User: The target is small ubiquitin-related modifier (SUMO), from Theria.

Target sequence, whose residues take no prefix: NDHINLKVVGQDGSEVQFKIKRHTPLSKLMKAYCEHQGLPMRQITFQFDGQPINETDTPAQLEMEDEDTIDVFQQQTRGVY

Starting antibody Fv, numbered sequentially along the heavy (H:) and light (L:) chains: VH: EVQLQESGPSLVKPSQTLSLTCSVTGDSHGDVIYSWIRKFPGNKLEYMGYILDDGLEHYHPSLKSRISITRDTSKNQYYLQLNSVTTEDTATYYCARFPFEYWGQGTSVTVSS VL: DIVLTQSPATLSVTPGDSVSLSCRASQSVSNKLHWYQQKSHESPRLLIKYATTLESGIPSRFSGSGSGTDFTLSINSVETEDFGMYFCQQFFGGLITFGGGTKLEIK

This is the structural model for those sequences.
């Protein structure tokens, strides 16, 4: 089976679980999460194992496993607009 | 003008698979999330799950073992399969576009021998 | 699982009355709560997003308040077209659930 389950955890403690194909760009998950949560994507950073997730990364490329966690942080960027 | 319409059988026997179609017309695109929601007798609503393009899926944990949502982009159609149905799956089934501003009219499904 | 308990189950009012419908969550859902209306023979209609934000096209007599576990939908001066079912829905984490509904009916 080419799908895995990933948990996306927000700073407010919310968790959203997605089932994603291992070769699907994680940008799809990030966009769905932001729409699901009503968050502006440009102000959000997604991290796996403490590293930012790039737009073209896939679960396979980052060697993600079932039930892995992606952390979400809202950027507080002064002077960058 | 997004319009959603559910279709499929109105009667399904226990232990069989319920298969429903959501046909979408209007300006829907692959970046849009379509969900299945059902309403039981007694007016209780249950979110079932959704699909986004490129194989991203989200399912209610209670249905995870027997639900499948798929799509056909060329037909602008989304499909629900619910395996091993029982009489407790009798409900009106809706497709809806997240964040649930647009809903189909619903299709009534009875599970009975 | 997060259970949403709506009260009262049925609320009988006369047009012109102002009413409040309650939705209580079994644990905090932050502001991740929506309200829907479903009239007889119609599909659900989104009223309030994120506990307090009025959906475009919804009359201003509808309002939402609350956060965490206690949420209220208020209708100021009920009109005849407002009778029907009202549902709350939470989407905190991966658990999307609906409340059992409140039926608003004419007295």

All structures and binding outcomes here come from computed predictions, with nothing measured.

Would L:F91L help or hurt the interaction with the target?

Expert: Help, according to the prediction. In CDR-L3, L:F91 packs against target H36, whereas the smaller leucine only grazes the stretch from E35 to G38. Elsewhere, H:E57 gains a salt bridge with K19, and the H:D54 backbone hydrogen-bonds to target H3. Removing the ring may let the heavy chain settle more favorably. This variant becomes the parent sequence.

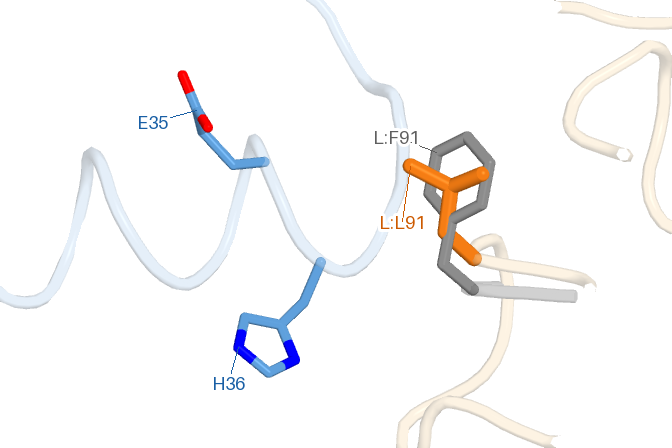
L:F91L near E35 and H36, with the old binder laid onto the new pose, the old side chain gray, the new one orange and target residues blue. Only one of the repeated predictions is pictured each time, with dashes for its possible hydrogen bonds; only those that persist from model to model count as bonds in the text.

User: Does H:D31Y/L:G94Y weaken or strengthen the binder's grip?

Expert: It weakens the predicted grip greatly. In the parent sequence, H:D31 of CDR-H1 forms a salt bridge with K28, and L:G94 lies lightly against E15, V16, H36 and Q37. The variant has no reliable pose to inspect. A tyrosine may not fit where glycine sat, but neither mutation can be blamed individually. Both are dropped.

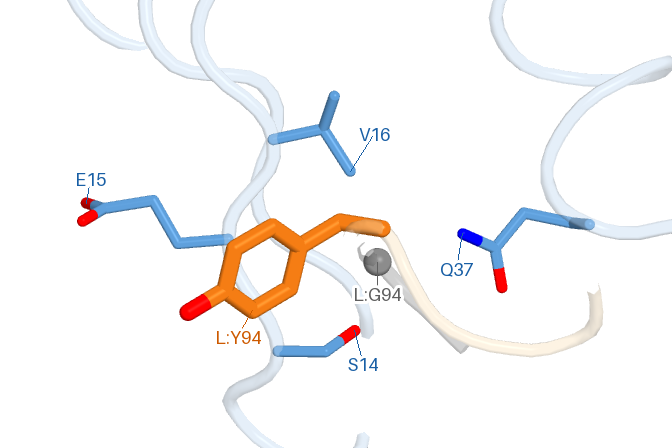
L:G94Y near S14, E15, V16 and Q37, with the variant laid onto the earlier design's pose.

User: Is H:Y50M/H:D54K a neutral change as far as binding goes?

Expert: No, it's predicted to be highly detrimental. These CDR-H2 positions supply the H:Y50 ring against H36 and a backbone hydrogen bond from H:D54 to target H3. Again, the variant cannot be placed with confidence. Losing the ring and bringing a positive charge near K21 are both plausible causes. The parent sequence stays.

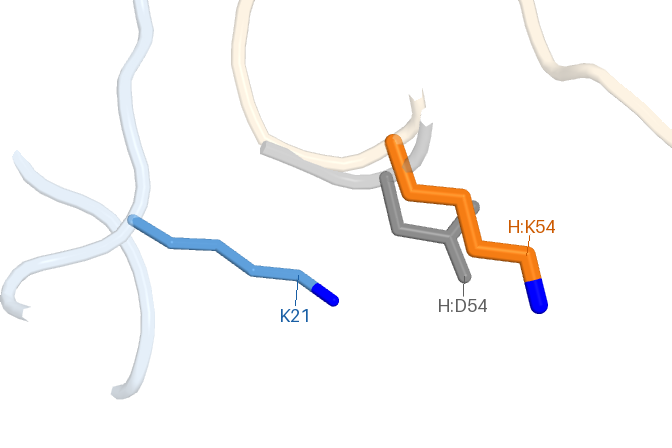
H:D54K beside target K21.

User: Would H:G55S help or hurt?

Expert: Help, in the model. Serine keeps this CDR-H2 position's backbone-to-backbone hydrogen bond with K21 and adds packing against T24. H:D31 now rests on target K31, while H:Y50 packs on F18 and hydrogen-bonds to H36. The two contacts gained with L:F91L disappear, so the small side chain seems to favor a different, better seating. H:G55S joins the parent sequence.

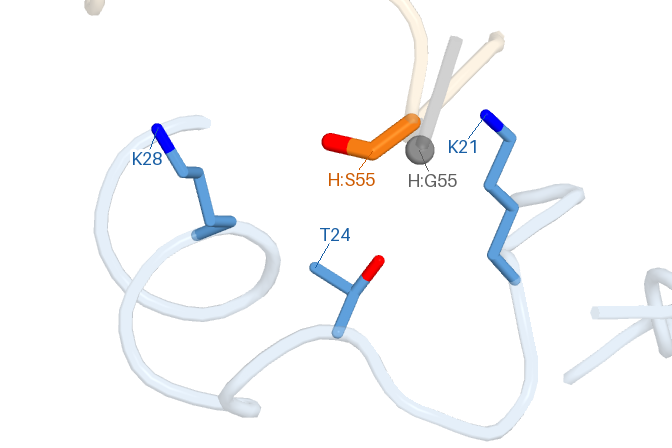
H:G55S with target K21, T24 and K28.

User: Does H:F98Y weaken or strengthen the grip?

Expert: It weakens it sharply, by prediction. Both rings at this CDR-H3 position pack against E35, and the tyrosine adds a hydrogen bond to that residue's backbone. However, H:Y50 loses its hydrogen bond to H36, and both H:D31 and H:L52 come off K31. Accommodating the hydroxyl may shift the binder along the target helix. Phenylalanine stays.

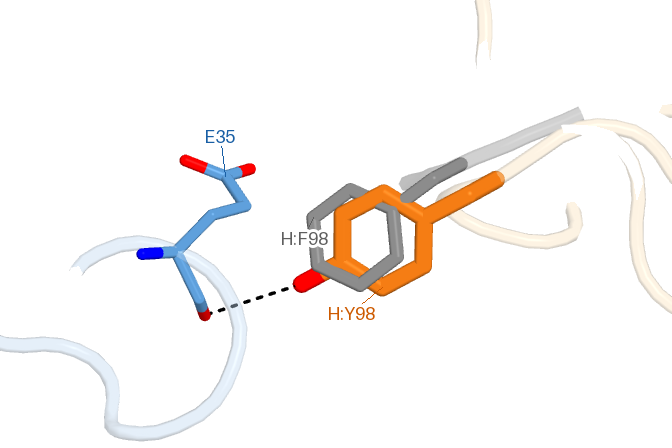
H:F98Y beside target E35.

User: Is H:Y50F/H:D54N neutral for binding?

Expert: No, the predicted loss is large. Phenylalanine still packs on F18 but, lacking the hydroxyl, gives up the hydrogen bond to H36 and also stops packing there. H:D54 has a salt bridge and a backbone hydrogen bond with K21, whereas uncharged asparagine makes only a backbone hydrogen bond to target H3. Heavy-chain contacts with K28 and K31 go too. Either mutation could be responsible, and neither is kept.

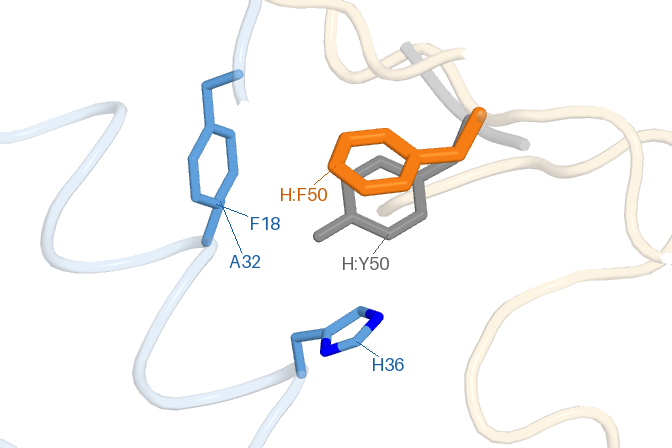
H:Y50F with target F18, A32 and H36.

User: Would H:D31K help or hurt the interaction?

Expert: Hurt, and badly, the prediction says. The aspartate pairs with K28 and packs against K31, while the lysine variant yields no dependable pose. A positive charge facing two target lysines probably repels them. The parent sequence is unchanged.

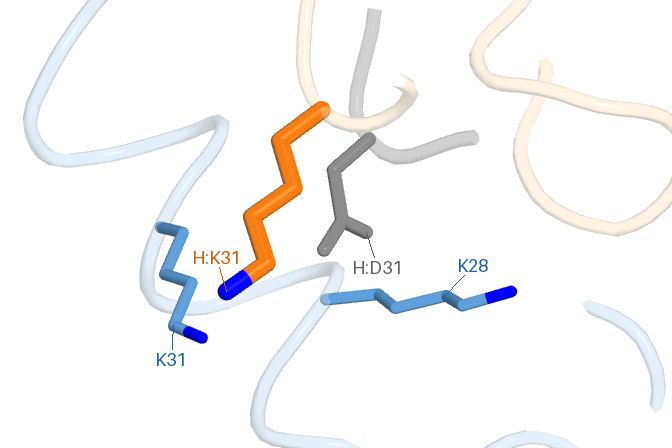
H:D31K beside target K28 and K31.

User: Does L:F92Q/L:G93T weaken or strengthen the grip?

Expert: It weakens the modelled grip. Either side chain at L:92 merely brushes Q37. The L:G93 backbone hydrogen-bonds to H36, but threonine only skims H36 and Q37. H:H58 also loses its hydrogen bond to the Q17 backbone, and packing on K31 is lost. Branched threonine may disturb a loop shape that glycine allows, though the pair does not isolate that effect. Both are discarded.

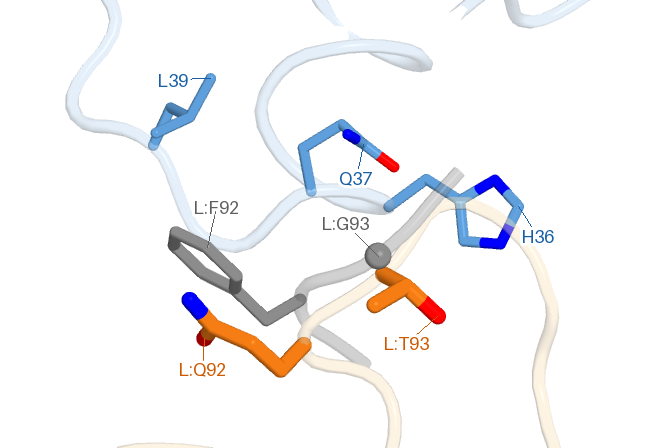
L:F92Q/L:G93T near target H36, Q37 and L39.

User: Is L:L91Y a neutral change?

Expert: No, it's expected to be detrimental. Leucine hardly reaches H36 and Q37, while tyrosine packs on H36 as the original phenylalanine did. Meanwhile, H:D31 and H:L52 lose K31, and H:H58 loses V16. Both aromatics fare worse than leucine, suggesting that a ring here compromises the heavy chain's fit. Leucine stays.

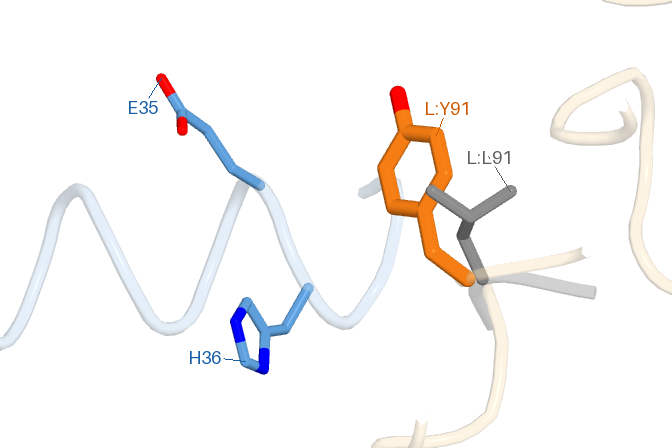
L:L91Y near target E35 and H36.

User: Would H:L56V/L:K32R help or hurt?

Expert: Help, with a large predicted gain. H:L56 sits in a hydrophobic patch formed by F18, I20, L29 and A32, between strand and helix. Valine keeps all of these and adds K28. In CDR-L1, arginine trades the lysine's packing on G38 for packing on Q37 and a hydrogen bond to its backbone. H:L52 gains A32, although H:S55 loses its backbone bond with K21. The shorter valine may let the loop nestle closer while arginine secures the helix end, but their shares are unknown. Both enter the parent sequence.

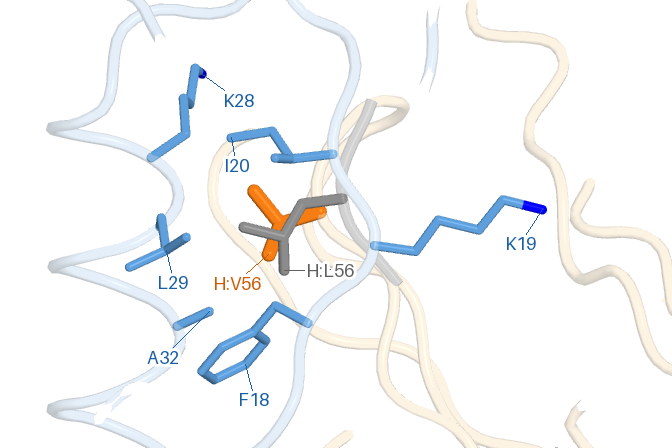
H:L56V among target F18, K19, I20, K28, L29 and A32.

User: Does L:F92V weaken or strengthen the grip?

Expert: Neither, the predicted grip is essentially unchanged. The phenylalanine only grazes D12 and Q37, and valine makes no consistent contact, so there seems to be little to lose here. The parent sequence keeps L:F92.

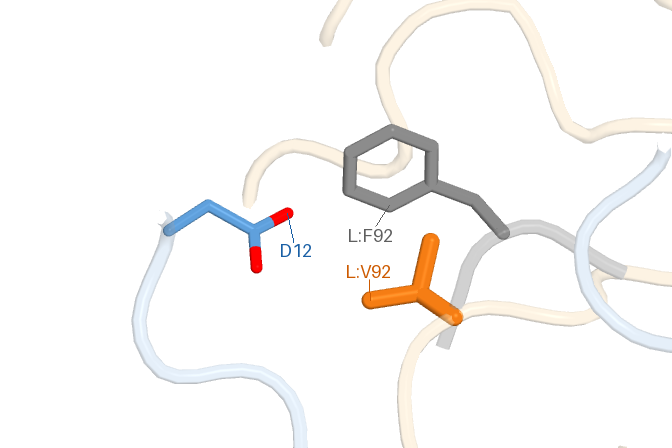
L:F92V near target D12.

User: Is H:D53G neutral as far as binding goes?

Expert: Yes, about neutral in the model. Glycine gives up this CDR-H2 aspartate's salt bridge with K28, while the H:D31 backbone gains a hydrogen bond to K31. That bond may compensate, or the bridge may matter little because H:D31 also pairs with K28. The mutation is not carried forward.

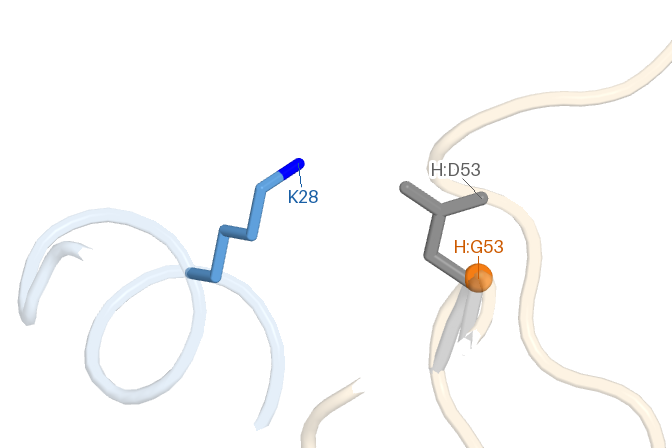
H:D53G beside target K28.

User: Would H:D31W help or hurt?

Expert: Neither, really, by prediction. Tryptophan gives up the K28 salt bridge but packs against S27, K28 and K31. A broad ring along the lysines' hydrocarbon stems may make up for the lost charge pair. With H:D31K in mind, avoiding positive charge seems to matter more here than supplying a negative one. H:D31 stays.

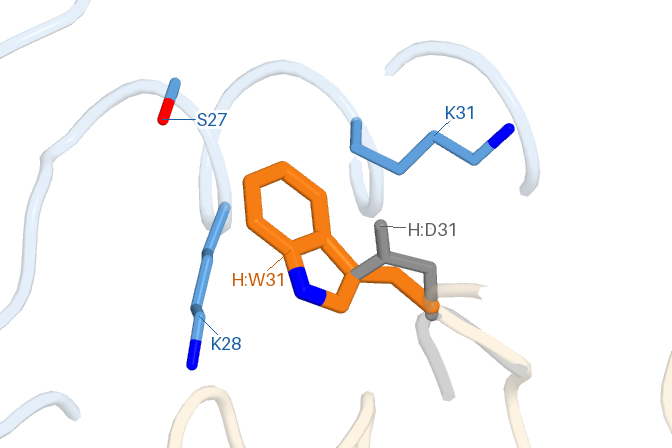
H:D31W against target S27, K28 and K31.

User: Does H:H58S weaken or strengthen the grip?

Expert: It weakens the computed grip. At this CDR-H2 position, serine keeps the hydrogen bond to the Q17 backbone and the contact with F18, but no longer reaches H36. H:Y50 loses its F18 packing and H36 hydrogen bond, and H:V56 loses A32. New contacts to H36 from H:I33 and H:Y47 apparently do not compensate. The histidine ring probably helps organize this cluster, and it is retained.

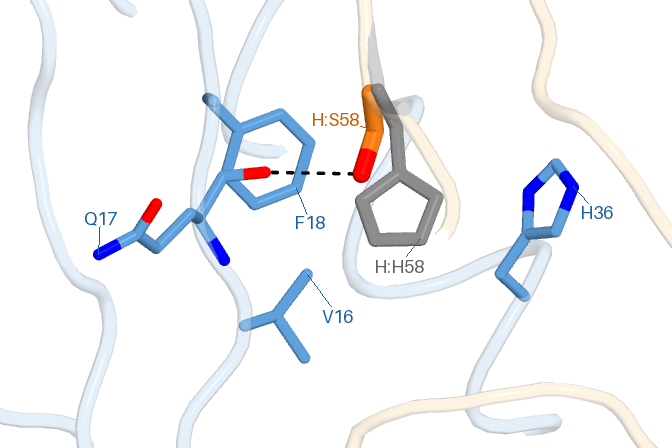
H:H58S with target V16, Q17, F18 and H36.

User: Is H:V56L/H:H58Q a neutral change?

Expert: No, it's predicted to be strongly detrimental. Leucine keeps F18, I20 and L29 but loses K28 and A32. Glutamine packs on V16 and F18, without the histidine's Q17 hydrogen bond or H36 contact. H:D54 and H:S55 regain bonds with K21, while H:I33, H:Y50 and H:L52 each lose a contact with the helix. The binder seems to tilt away from that helix, though either mutation could be the cause. Neither is kept.

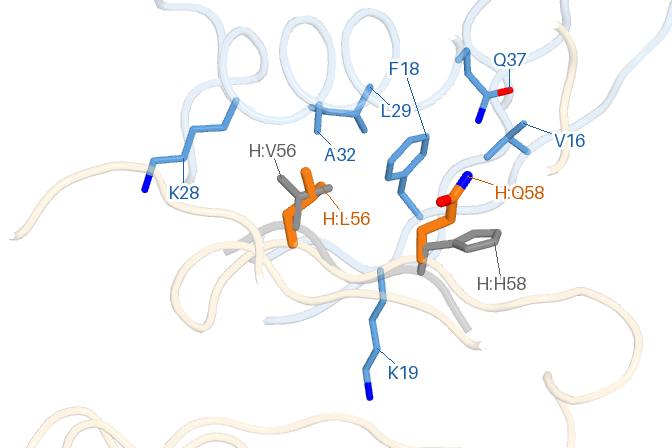
H:V56L/H:H58Q with target V16, F18, K19, K28, L29, A32 and Q37.

User: Which design comes out best, and what does this target want from a binder?

Expert: The best carries H:G55S/H:L56V and L:K32R/L:F91L. It has a confidently modelled interface and is predicted to bind far better than the starting design.

Final sequence: VH: EVQLQESGPSLVKPSQTLSLTCSVTGDSHGDVIYSWIRKFPGNKLEYMGYILDDSVEHYHPSLKSRISITRDTSKNQYYLQLNSVTTEDTATYYCARFPFEYWGQGTSVTVSS VL: DIVLTQSPATLSVTPGDSVSLSCRASQSVSNRLHWYQQKSHESPRLLIKYATTLESGIPSRFSGSGSGTDFTLSINSVETEDFGMYFCQQLFGGLITFGGGTKLEIK

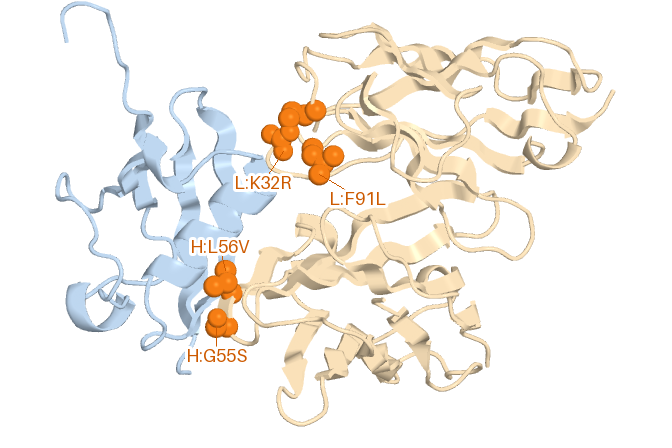
The whole final complex, with the target pale blue, the binder pale orange and side chains that differ from the start as orange spheres.

The predictions favor a binder that spans the target's strand at Q17 to K19 and its helix from K28 to Q37. CDR-H2 carries much of this, with a compact valine at H:56 in the hydrophobic patch, tyrosine at H:50 and histidine at H:58 each bridging F18 and H36, and H:E57 pairing backbone to backbone with K19. Serine is preferred to glycine at H:55.

Along the helix, they favor phenylalanine at H:98 against E35 and H36, and leucine over an aromatic at L:91. Arginine at L:32 engages Q37, though its benefit is seen only together with H:V56. Facing K28 and K31, H:31 accepts aspartate or tryptophan, while H:53 and L:92 each tolerate a smaller residue.

They disfavor lysine at H:31, tyrosine at H:98 and serine at H:58. Paired mutations also suggest caution about replacing H:Y50, H:D54 or the glycines at L:93 and L:94. A new local contact tends not to pay when the heavy chain loses its hold on the helix.